The target is a FabA-like domain from a Deltaproteobacteria bacterium.

Target sequence: MTESSNTWLPLRNVHTTPEGRWESNAQFGSSAEWFSGHFEGYPLLPGVTLLALAAETVKIKGREEGRTLGVLSLLGVRFKDFVFPGSELLISIAAMPPFARANLDFQITCQDKVAAQGVLIVTENAPCE

Starting minibinder sequence: QNLYYPDFELTVKFEGKSEEEVKEQILRQFKRGRASSEIVRSIVGNDELLMLFIRRMKDSLKQ

In silico complex, binder last:
């Protein structure tokens, strides 16, 4: 069970499911900086924050497996629901196979509804020599 | 009026792009998709939040 030390992307419960997917959780309180100026009287998590959570999950899982993974591109991203302060988020991503590059399906759900989904194009950077 | 996400897809390339090129890439897609200003702001936030997002994504390539 792994937590992120990144205060902007505070992941919890980063793990591999029995089905082989990479999953994590996140929750943002109303004081999180992502809500700053967004919007007055109606705090709403930016859609792009969800994408950053997916990328951070990949980065953490890669490091746990001794791999340095980076996100080259996002493909076909769709946003389907708004996220408000205090909502529990579930990030679910296909695990990176033993290839140097792969397309990983991801989705982020909020209270059992898909908030965002798409594909991460992920590369494994060579270790330092 | 009701806030809802239109049926459009966002595709973003980070490798080989400056932060500003990534920003323009994103904003151009919203113009092409004819998303309302409220929808655009709900996705990208403001300039500061958008640049924070872009910076975080590009940092994943520096490791």

All structures and binding outcomes here are computed predictions, not measurements.

## Positions 38 and 49

In the binder's helices, Glu38 grazes target Phe39 and Leu49 rests on target Trp34. Is replacing glutamate 38 with aspartate and leucine 49 with serine beneficial, detrimental or neutral?

Neutral, by prediction, so the starting design remains the baseline, the best design so far. Both new residues keep the old partners, suggesting that position 49 can meet Trp34 without a large hydrophobic side chain.

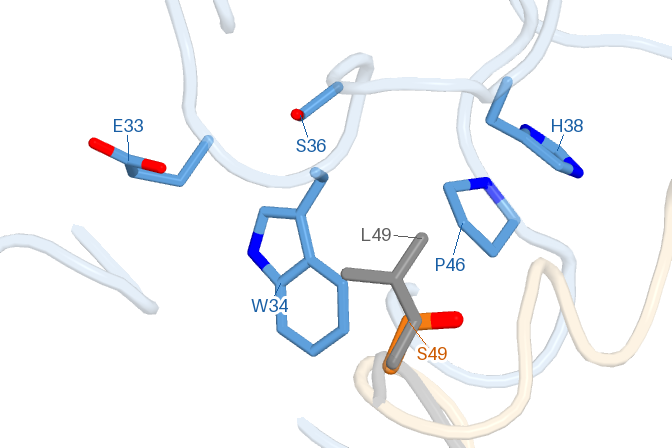
Leucine 49 to serine near target Trp34, with the old side chain gray, the new one orange and target residues blue. Only one of the repeated predictions is pictured each time, with dashes for its possible hydrogen bonds; the text follows the consensus of the predictions, so the two can differ.

## Positions 10 and 43

Binder Leu10, in a strand, hydrogen-bonds to the backbone of target Gly76 and Val77, while helical Ile43 does so with target Gly47 and Val48. Both touch target Phe79. Is leucine 10 to glutamine with isoleucine 43 to leucine an upgrade?

No, it is a large predicted downgrade. The variant has no reliable bound position, so its contacts cannot be read. A polar glutamine may suit Phe79 poorly, but either replacement could be responsible.

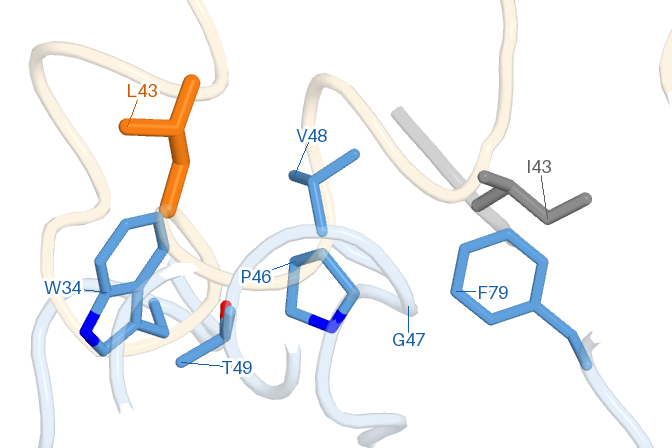
Isoleucine 43 to leucine, laid onto the earlier design's pose, near target Gly47, Val48 and Phe79.

## Positions 4, 43 and 49

Binder Tyr4 brushes target Phe82, Ile43 meets target Phe79, and Leu49 meets target Trp34. Do tyrosine 4 to alanine, isoleucine 43 to serine and leucine 49 to methionine improve or worsen binding?

Neither; the prediction looks neutral. All keep their partners, and Ser43 retains the backbone bonds to target Gly47 and Val48, which may matter more than bulk here.

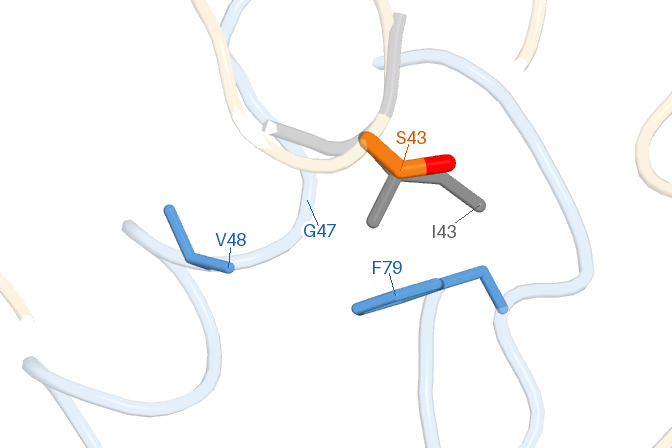
Isoleucine 43 to serine beside target Gly47, Val48 and Phe79.

## Positions 5 and 10

Binder loop residue Tyr5 lies along target Phe79 through Phe82, and Leu10 also touches Phe79. Would you agree that tyrosine 5 to phenylalanine with leucine 10 to tyrosine makes a better binder?

No, it is predicted to bind worse. Phe5 keeps its contacts and Tyr10 adds packing against target Val77, but binder Thr11 loses its hydrogen bond to target Gly76. The larger ring may unsettle the strand, though the missing hydroxyl at 5 could also matter.

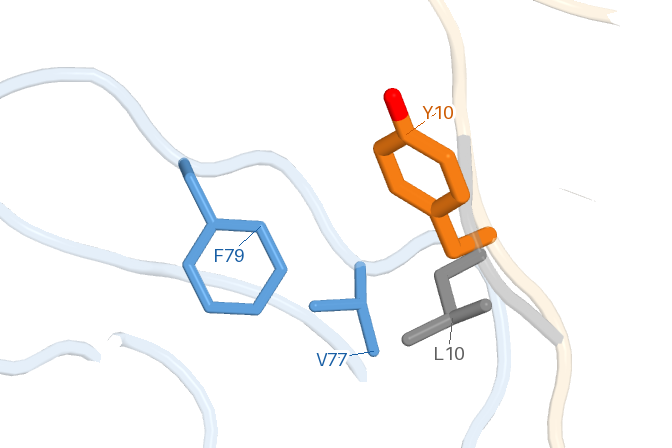
Leucine 10 to tyrosine beside target Val77 and Phe79.

## Positions 39 and 61

Binder Ile39 skims target Phe82, and Leu61, late in the third helix, covers target Gly70, Val71 and Leu72. Is it true that isoleucine 39 to methionine with leucine 61 to phenylalanine would outperform the baseline?

False; the two are predicted to tie. Met39 makes no lasting contact, and Phe61 trades target Gly70 for Asn125. Binder Asp7 loses its salt bridge to target Arg78, which appears dispensable.

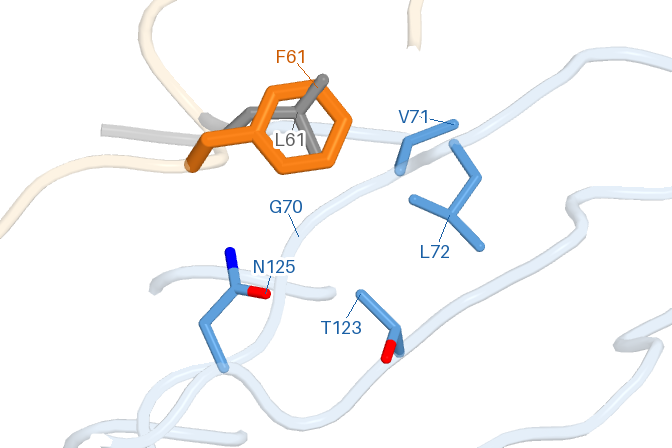
Leucine 61 to phenylalanine near target Gly70, Val71, Leu72 and Asn125.

## Positions 9 and 53

Binder loop residue Glu9 forms a salt bridge with target Arg78, and Phe53, in the third helix, sits against target Val48, Leu51 and Ala52. Do glutamate 9 to serine and phenylalanine 53 to glutamate help, hurt or change little?

They hurt greatly in the prediction. Ser9 loses the bridge, and Glu53 leaves Leu51 and Ala52, touching Val48 and target Trp34. The likely problem is a charge on a hydrophobic patch, where shedding water is costly, though the pairing prevents certainty.

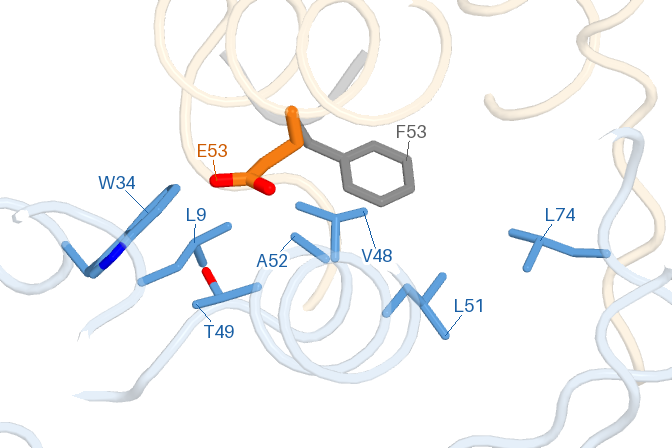
Phenylalanine 53 to glutamate among target Trp34, Val48, Leu51 and Ala52.

## Positions 4 and 42

Binder Tyr4 grazes target Phe82, while Ser42, in the second helix, touches it and bonds to the backbone of target Gly47. Is tyrosine 4 to leucine with serine 42 to leucine an upgrade?

No, it is a predicted sideways move. Leu4 stays peripheral. Leu42 keeps the old contacts, reaches target Phe39 and Leu44, and hydrogen-bonds to target His38 through its backbone. The contacts do not explain why this brings no gain.

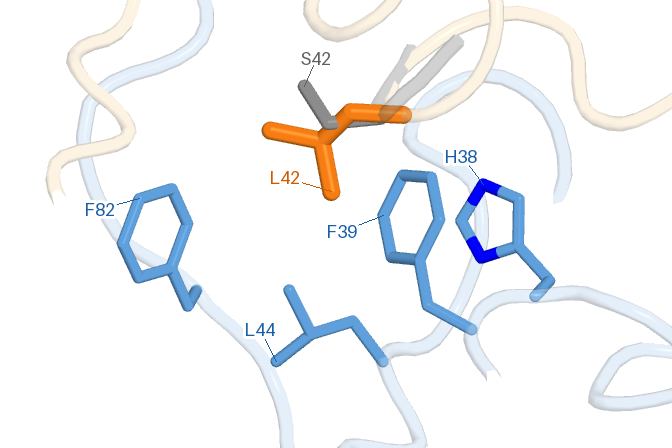
Serine 42 to leucine among target His38, Phe39, Leu44 and Phe82.

## Positions 3, 49 and 56

Binder Leu3 leans on target Phe82, Leu49 on target Trp34 and Arg56 on target Trp8. Do leucine 3 to phenylalanine, leucine 49 to tyrosine and arginine 56 to alanine improve or worsen binding?

Neither, according to the prediction. Phe3 adds target Tyr42, and Tyr49 adds Trp8 plus hydrogen bonds to the backbone of target Glu33 and Ser36. Ala56 loses touch with the target, so gains and losses may cancel.

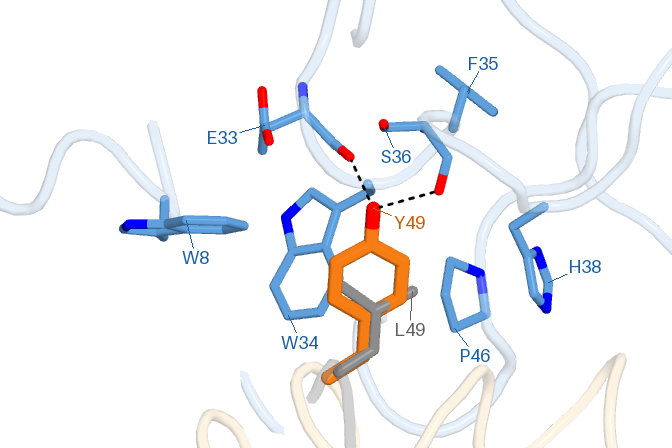
Leucine 49 to tyrosine near target Trp8, Glu33, Trp34 and Ser36.

## Positions 41 and 63

Binder Arg41 touches target Phe39 and uses its backbone to bond to target His38. Terminal Gln63 meets target Lys59 and Arg63. Would you agree that arginine 41 to alanine with glutamine 63 to tyrosine binds better?

No, predicted binding is about equal. Tyr63 switches to a backbone bond with target Cys128. Ala41 keeps arginine's contacts, so the long charged side chain seems unnecessary.

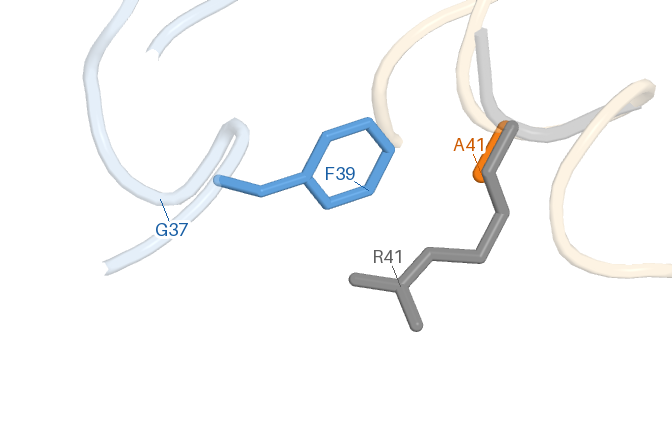
Arginine 41 to alanine near target Gly37 and Phe39.

## Positions 12 and 43

Binder Val12, in the strand, meets target Leu74 through both backbone and side chain, and Ile43 touches target Phe79. Would valine 12 to histidine with isoleucine 43 to tryptophan outperform the baseline?

No, it is predicted to fall far short. Trp43 keeps its contacts, but His12 comes away from the target and binder Glu15 loses its backbone bond to target Leu72. The strand pairing appears to loosen, whether from histidine's polarity or tryptophan's bulk.

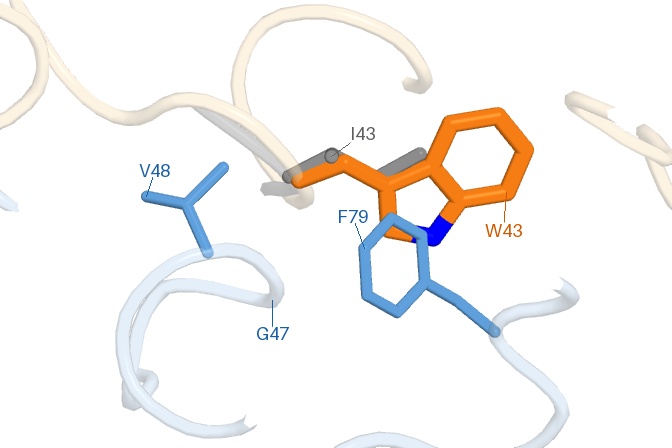
Isoleucine 43 to tryptophan beside target Gly47, Val48 and Phe79.

## Positions 9 and 43

Binder Glu9 pairs with target Arg78, and Ile43 sits by target Gly47, Val48 and Phe79. Is glutamate 9 to arginine with isoleucine 43 to valine beneficial, detrimental or neutral?

Neutral in the prediction. Val43 keeps isoleucine's contacts, and Arg9 is tolerated despite placing a like charge beside Arg78. This suggests that Glu53, more than the lost salt bridge, caused the earlier drop with Ser9.

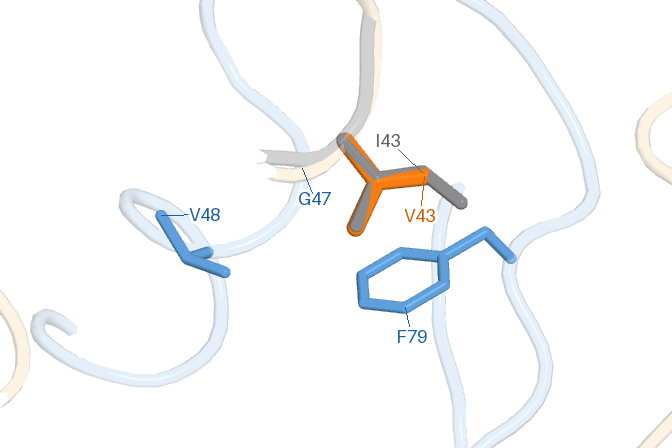
Isoleucine 43 to valine beside target Gly47, Val48 and Phe79.

## Positions 8 and 11

Binder Phe8 brushes target Val77 and Arg78, while Thr11 touches target Leu75 and hydrogen-bonds to the backbone of target Gly76. Is phenylalanine 8 to tryptophan with threonine 11 to serine an upgrade?

No, the prediction moves sideways. Trp8 of the binder only skims Arg78, and Ser11 keeps threonine's contacts, probably because it retains the hydroxyl.

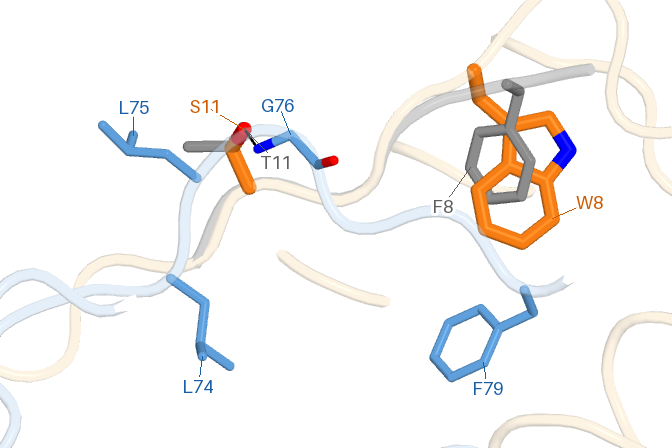
Threonine 11 to serine and phenylalanine 8 to tryptophan near target Leu74, Leu75, Gly76 and Phe79.

## Positions 41 and 53

Binder Arg41 meets target His38 and Phe39, and Phe53 covers target Val48, Leu51 and Ala52. Do arginine 41 to lysine and phenylalanine 53 to leucine improve or worsen binding?

They worsen predicted binding, although both keep their partners. Since position 41 tolerated alanine, Leu53 is the likelier cause: it is hydrophobic but may fill the patch less completely than a ring.

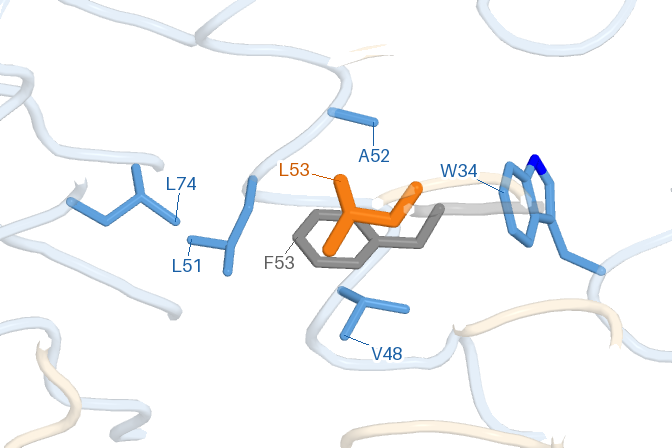
Phenylalanine 53 to leucine among target Val48, Leu51 and Ala52.

## Positions 11, 56 and 61

Binder Thr11 contacts target Leu75 and Gly76, Arg56 target Trp8, and Leu61 target Gly70 through Leu72. Would you agree that threonine 11 to isoleucine, arginine 56 to asparagine and leucine 61 to lysine make a better binder?

No, the variant is predicted to be about equal. Ile11 makes only glancing contact, Asn56 trades Trp8 for a backbone bond to target Lys59, and Lys61 disengages. The original side chains seem to contribute little, or new packing by binder Leu10 and Phe14 compensates.

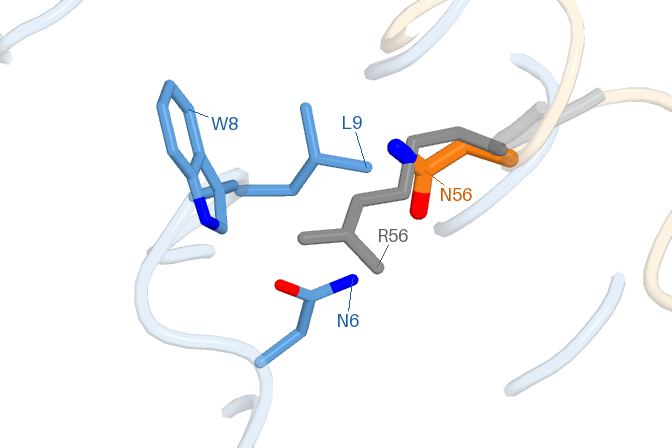
Arginine 56 to asparagine near target Asn6, Trp8 and Leu9.

## Positions 3, 7 and 61

Binder Leu3 touches target Phe82, Asp7 pairs with target Arg78, and Leu61 covers target Gly70 through Leu72. Is it true that leucine 3 to alanine, aspartate 7 to tyrosine and leucine 61 to phenylalanine would beat the baseline?

False; a tie is expected. Phe61 keeps leucine's partners, while Ala3 merely grazes target Lys80 and Tyr7 grazes Arg78. Again the salt bridge looks optional.

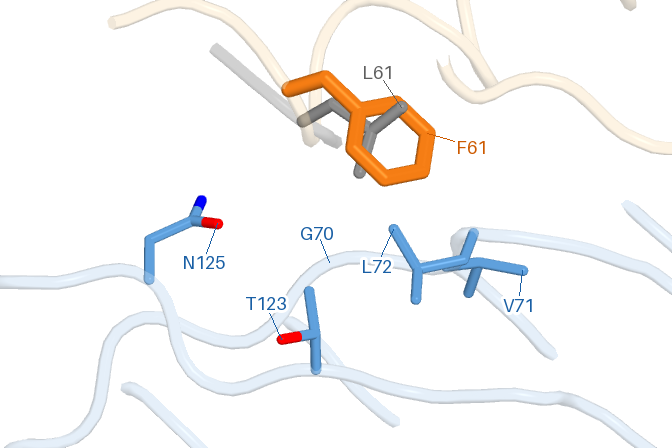
Leucine 61 to phenylalanine beside target Gly70, Val71 and Leu72.

## Positions 12 and 15

Binder Val12 and Glu15 bond to the backbone of target Leu74 and Leu72, respectively, and touch those side chains. Are valine 12 to isoleucine and glutamate 15 to isoleucine together beneficial, detrimental or neutral?

Beneficial, by prediction, and this variant becomes the baseline. Both keep those contacts, and Ile15 also reaches target Glu129. Isoleucine favors an extended backbone and suits leucine neighbors, which may explain the gain, though neither replacement can be credited alone.

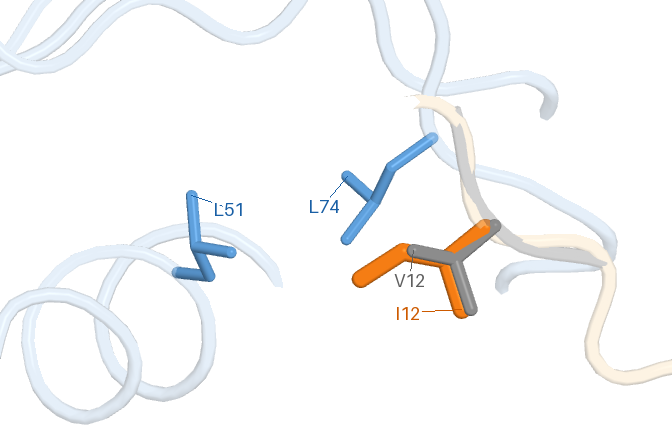
Valine 12 to isoleucine near target Leu51 and Leu74.

## Positions 49 and 60

In the binder's third helix, Leu49 rests on target Trp34, and Ser60 now only skims target Leu69 through Val71. Is leucine 49 to histidine with serine 60 to threonine an upgrade?

Yes, it is a predicted upgrade, and both replacements join the baseline. His49 stays against Trp34 and hydrogen-bonds to the backbone of target Glu33 and Trp34. Thr60 presses on target Gly70 and bonds to Val71's backbone. Combining packing with polar bonds may help, but Tyr49 did so in a neutral variant, so histidine's share is uncertain.

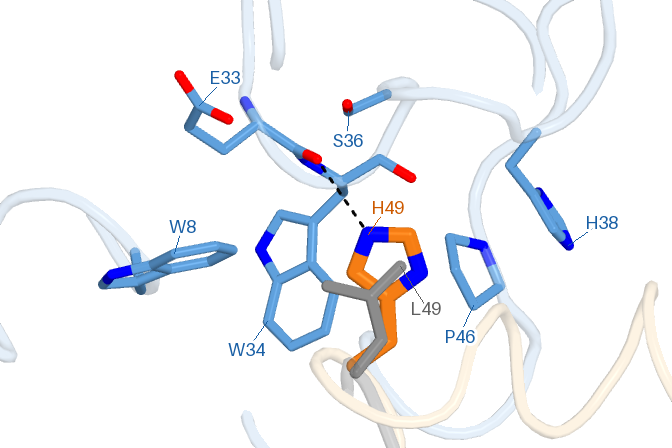
Leucine 49 to histidine near target Glu33 and Trp34.

## Positions 42, 55 and 56

Binder Ser42 bonds to target Gly47, and Arg55 has no lasting contact. Arg56 now touches target Leu9 and pairs with target Glu56, close to the like charge of target Lys59. Do serine 42 to leucine, arginine 55 to serine and arginine 56 to phenylalanine improve or worsen binding?

They improve predicted binding, and all are carried forward. Leu42 adds target Phe39, Leu44 and Phe82, Ser55 stays clear, and Phe56 nestles against target Asn6, Trp8, Leu9 and Trp34. Since Leu42 appeared earlier without a gain, the ring on this largely hydrophobic patch is a plausible but unproven driver.

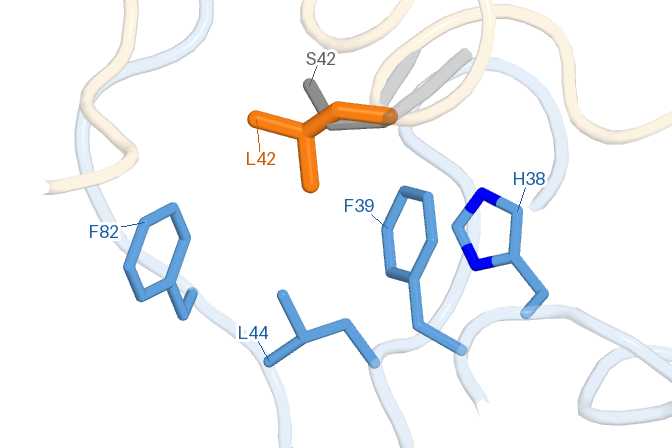
Serine 42 to leucine among target Phe39, Leu44 and Phe82.

## Positions 9 and 46

Binder Glu9 pairs with target Arg78, and loop residue Asn46 brushes target Ser36. Would you agree that glutamate 9 to aspartate with asparagine 46 to threonine binds better?

No, it is predicted to be about equal, so the baseline stands. Asp9 keeps the salt bridge and Thr46 touches target Gly37, apparently changing little.

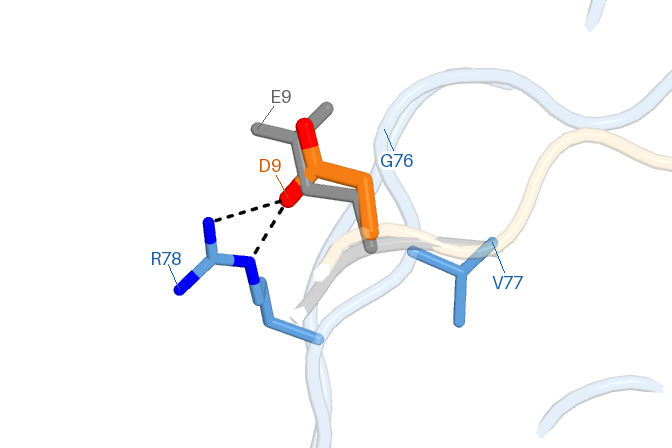
Glutamate 9 to aspartate beside target Gly76, Val77 and Arg78.

## What the target wants

The best design carries Ile12, Ile15, Leu42, His49, Ser55, Phe56 and Thr60. It has a confidently modelled interface and is predicted to bind far better than the start.

Final sequence: QNLYYPDFELTIKFIGKSEEEVKEQILRQFKRGRASSEIVRLIVGNDEHLMLFISFMKDTLKQ

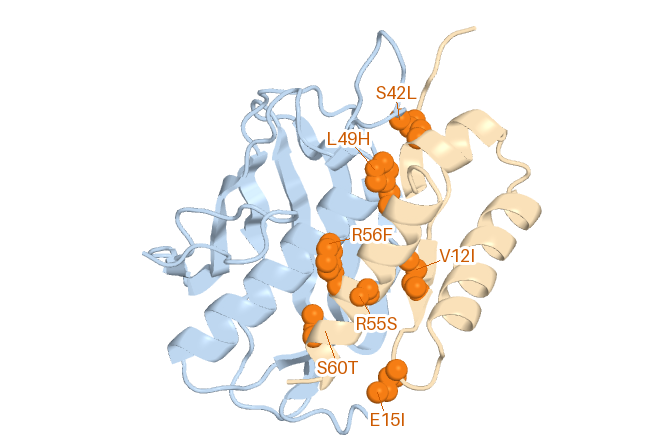
The final complex, with the target pale blue, the binder pale orange and side chains that differ from the start as orange spheres.

The predictions favor backbone pairing from binder positions 10 to 15 with target Leu72 through Val77, with leucine at 10, Phe14 in place and isoleucines at 12 and 15. Binder positions 42 and 43 bond to the backbone at target Gly47 and Val48. Leucine suits 42, while 43 accepts isoleucine, valine or serine.

In the binder's third helix, they favor phenylalanine at 53 against target Val48, Leu51 and Ala52, and at 56 against target Trp8, Leu9 and Trp34. Histidine at 49 and threonine at 60 combine packing with bonds to the target's backbone. Binder Tyr5 and Met57 add further packing, while positions 3, 4, 41 and 61 and the salt bridges to target Arg78 appear forgiving.

The replacements to avoid, each seen only alongside another, are glutamate or leucine at 53, glutamine or tyrosine at 10, histidine at 12, and possibly leucine or tryptophan at 43.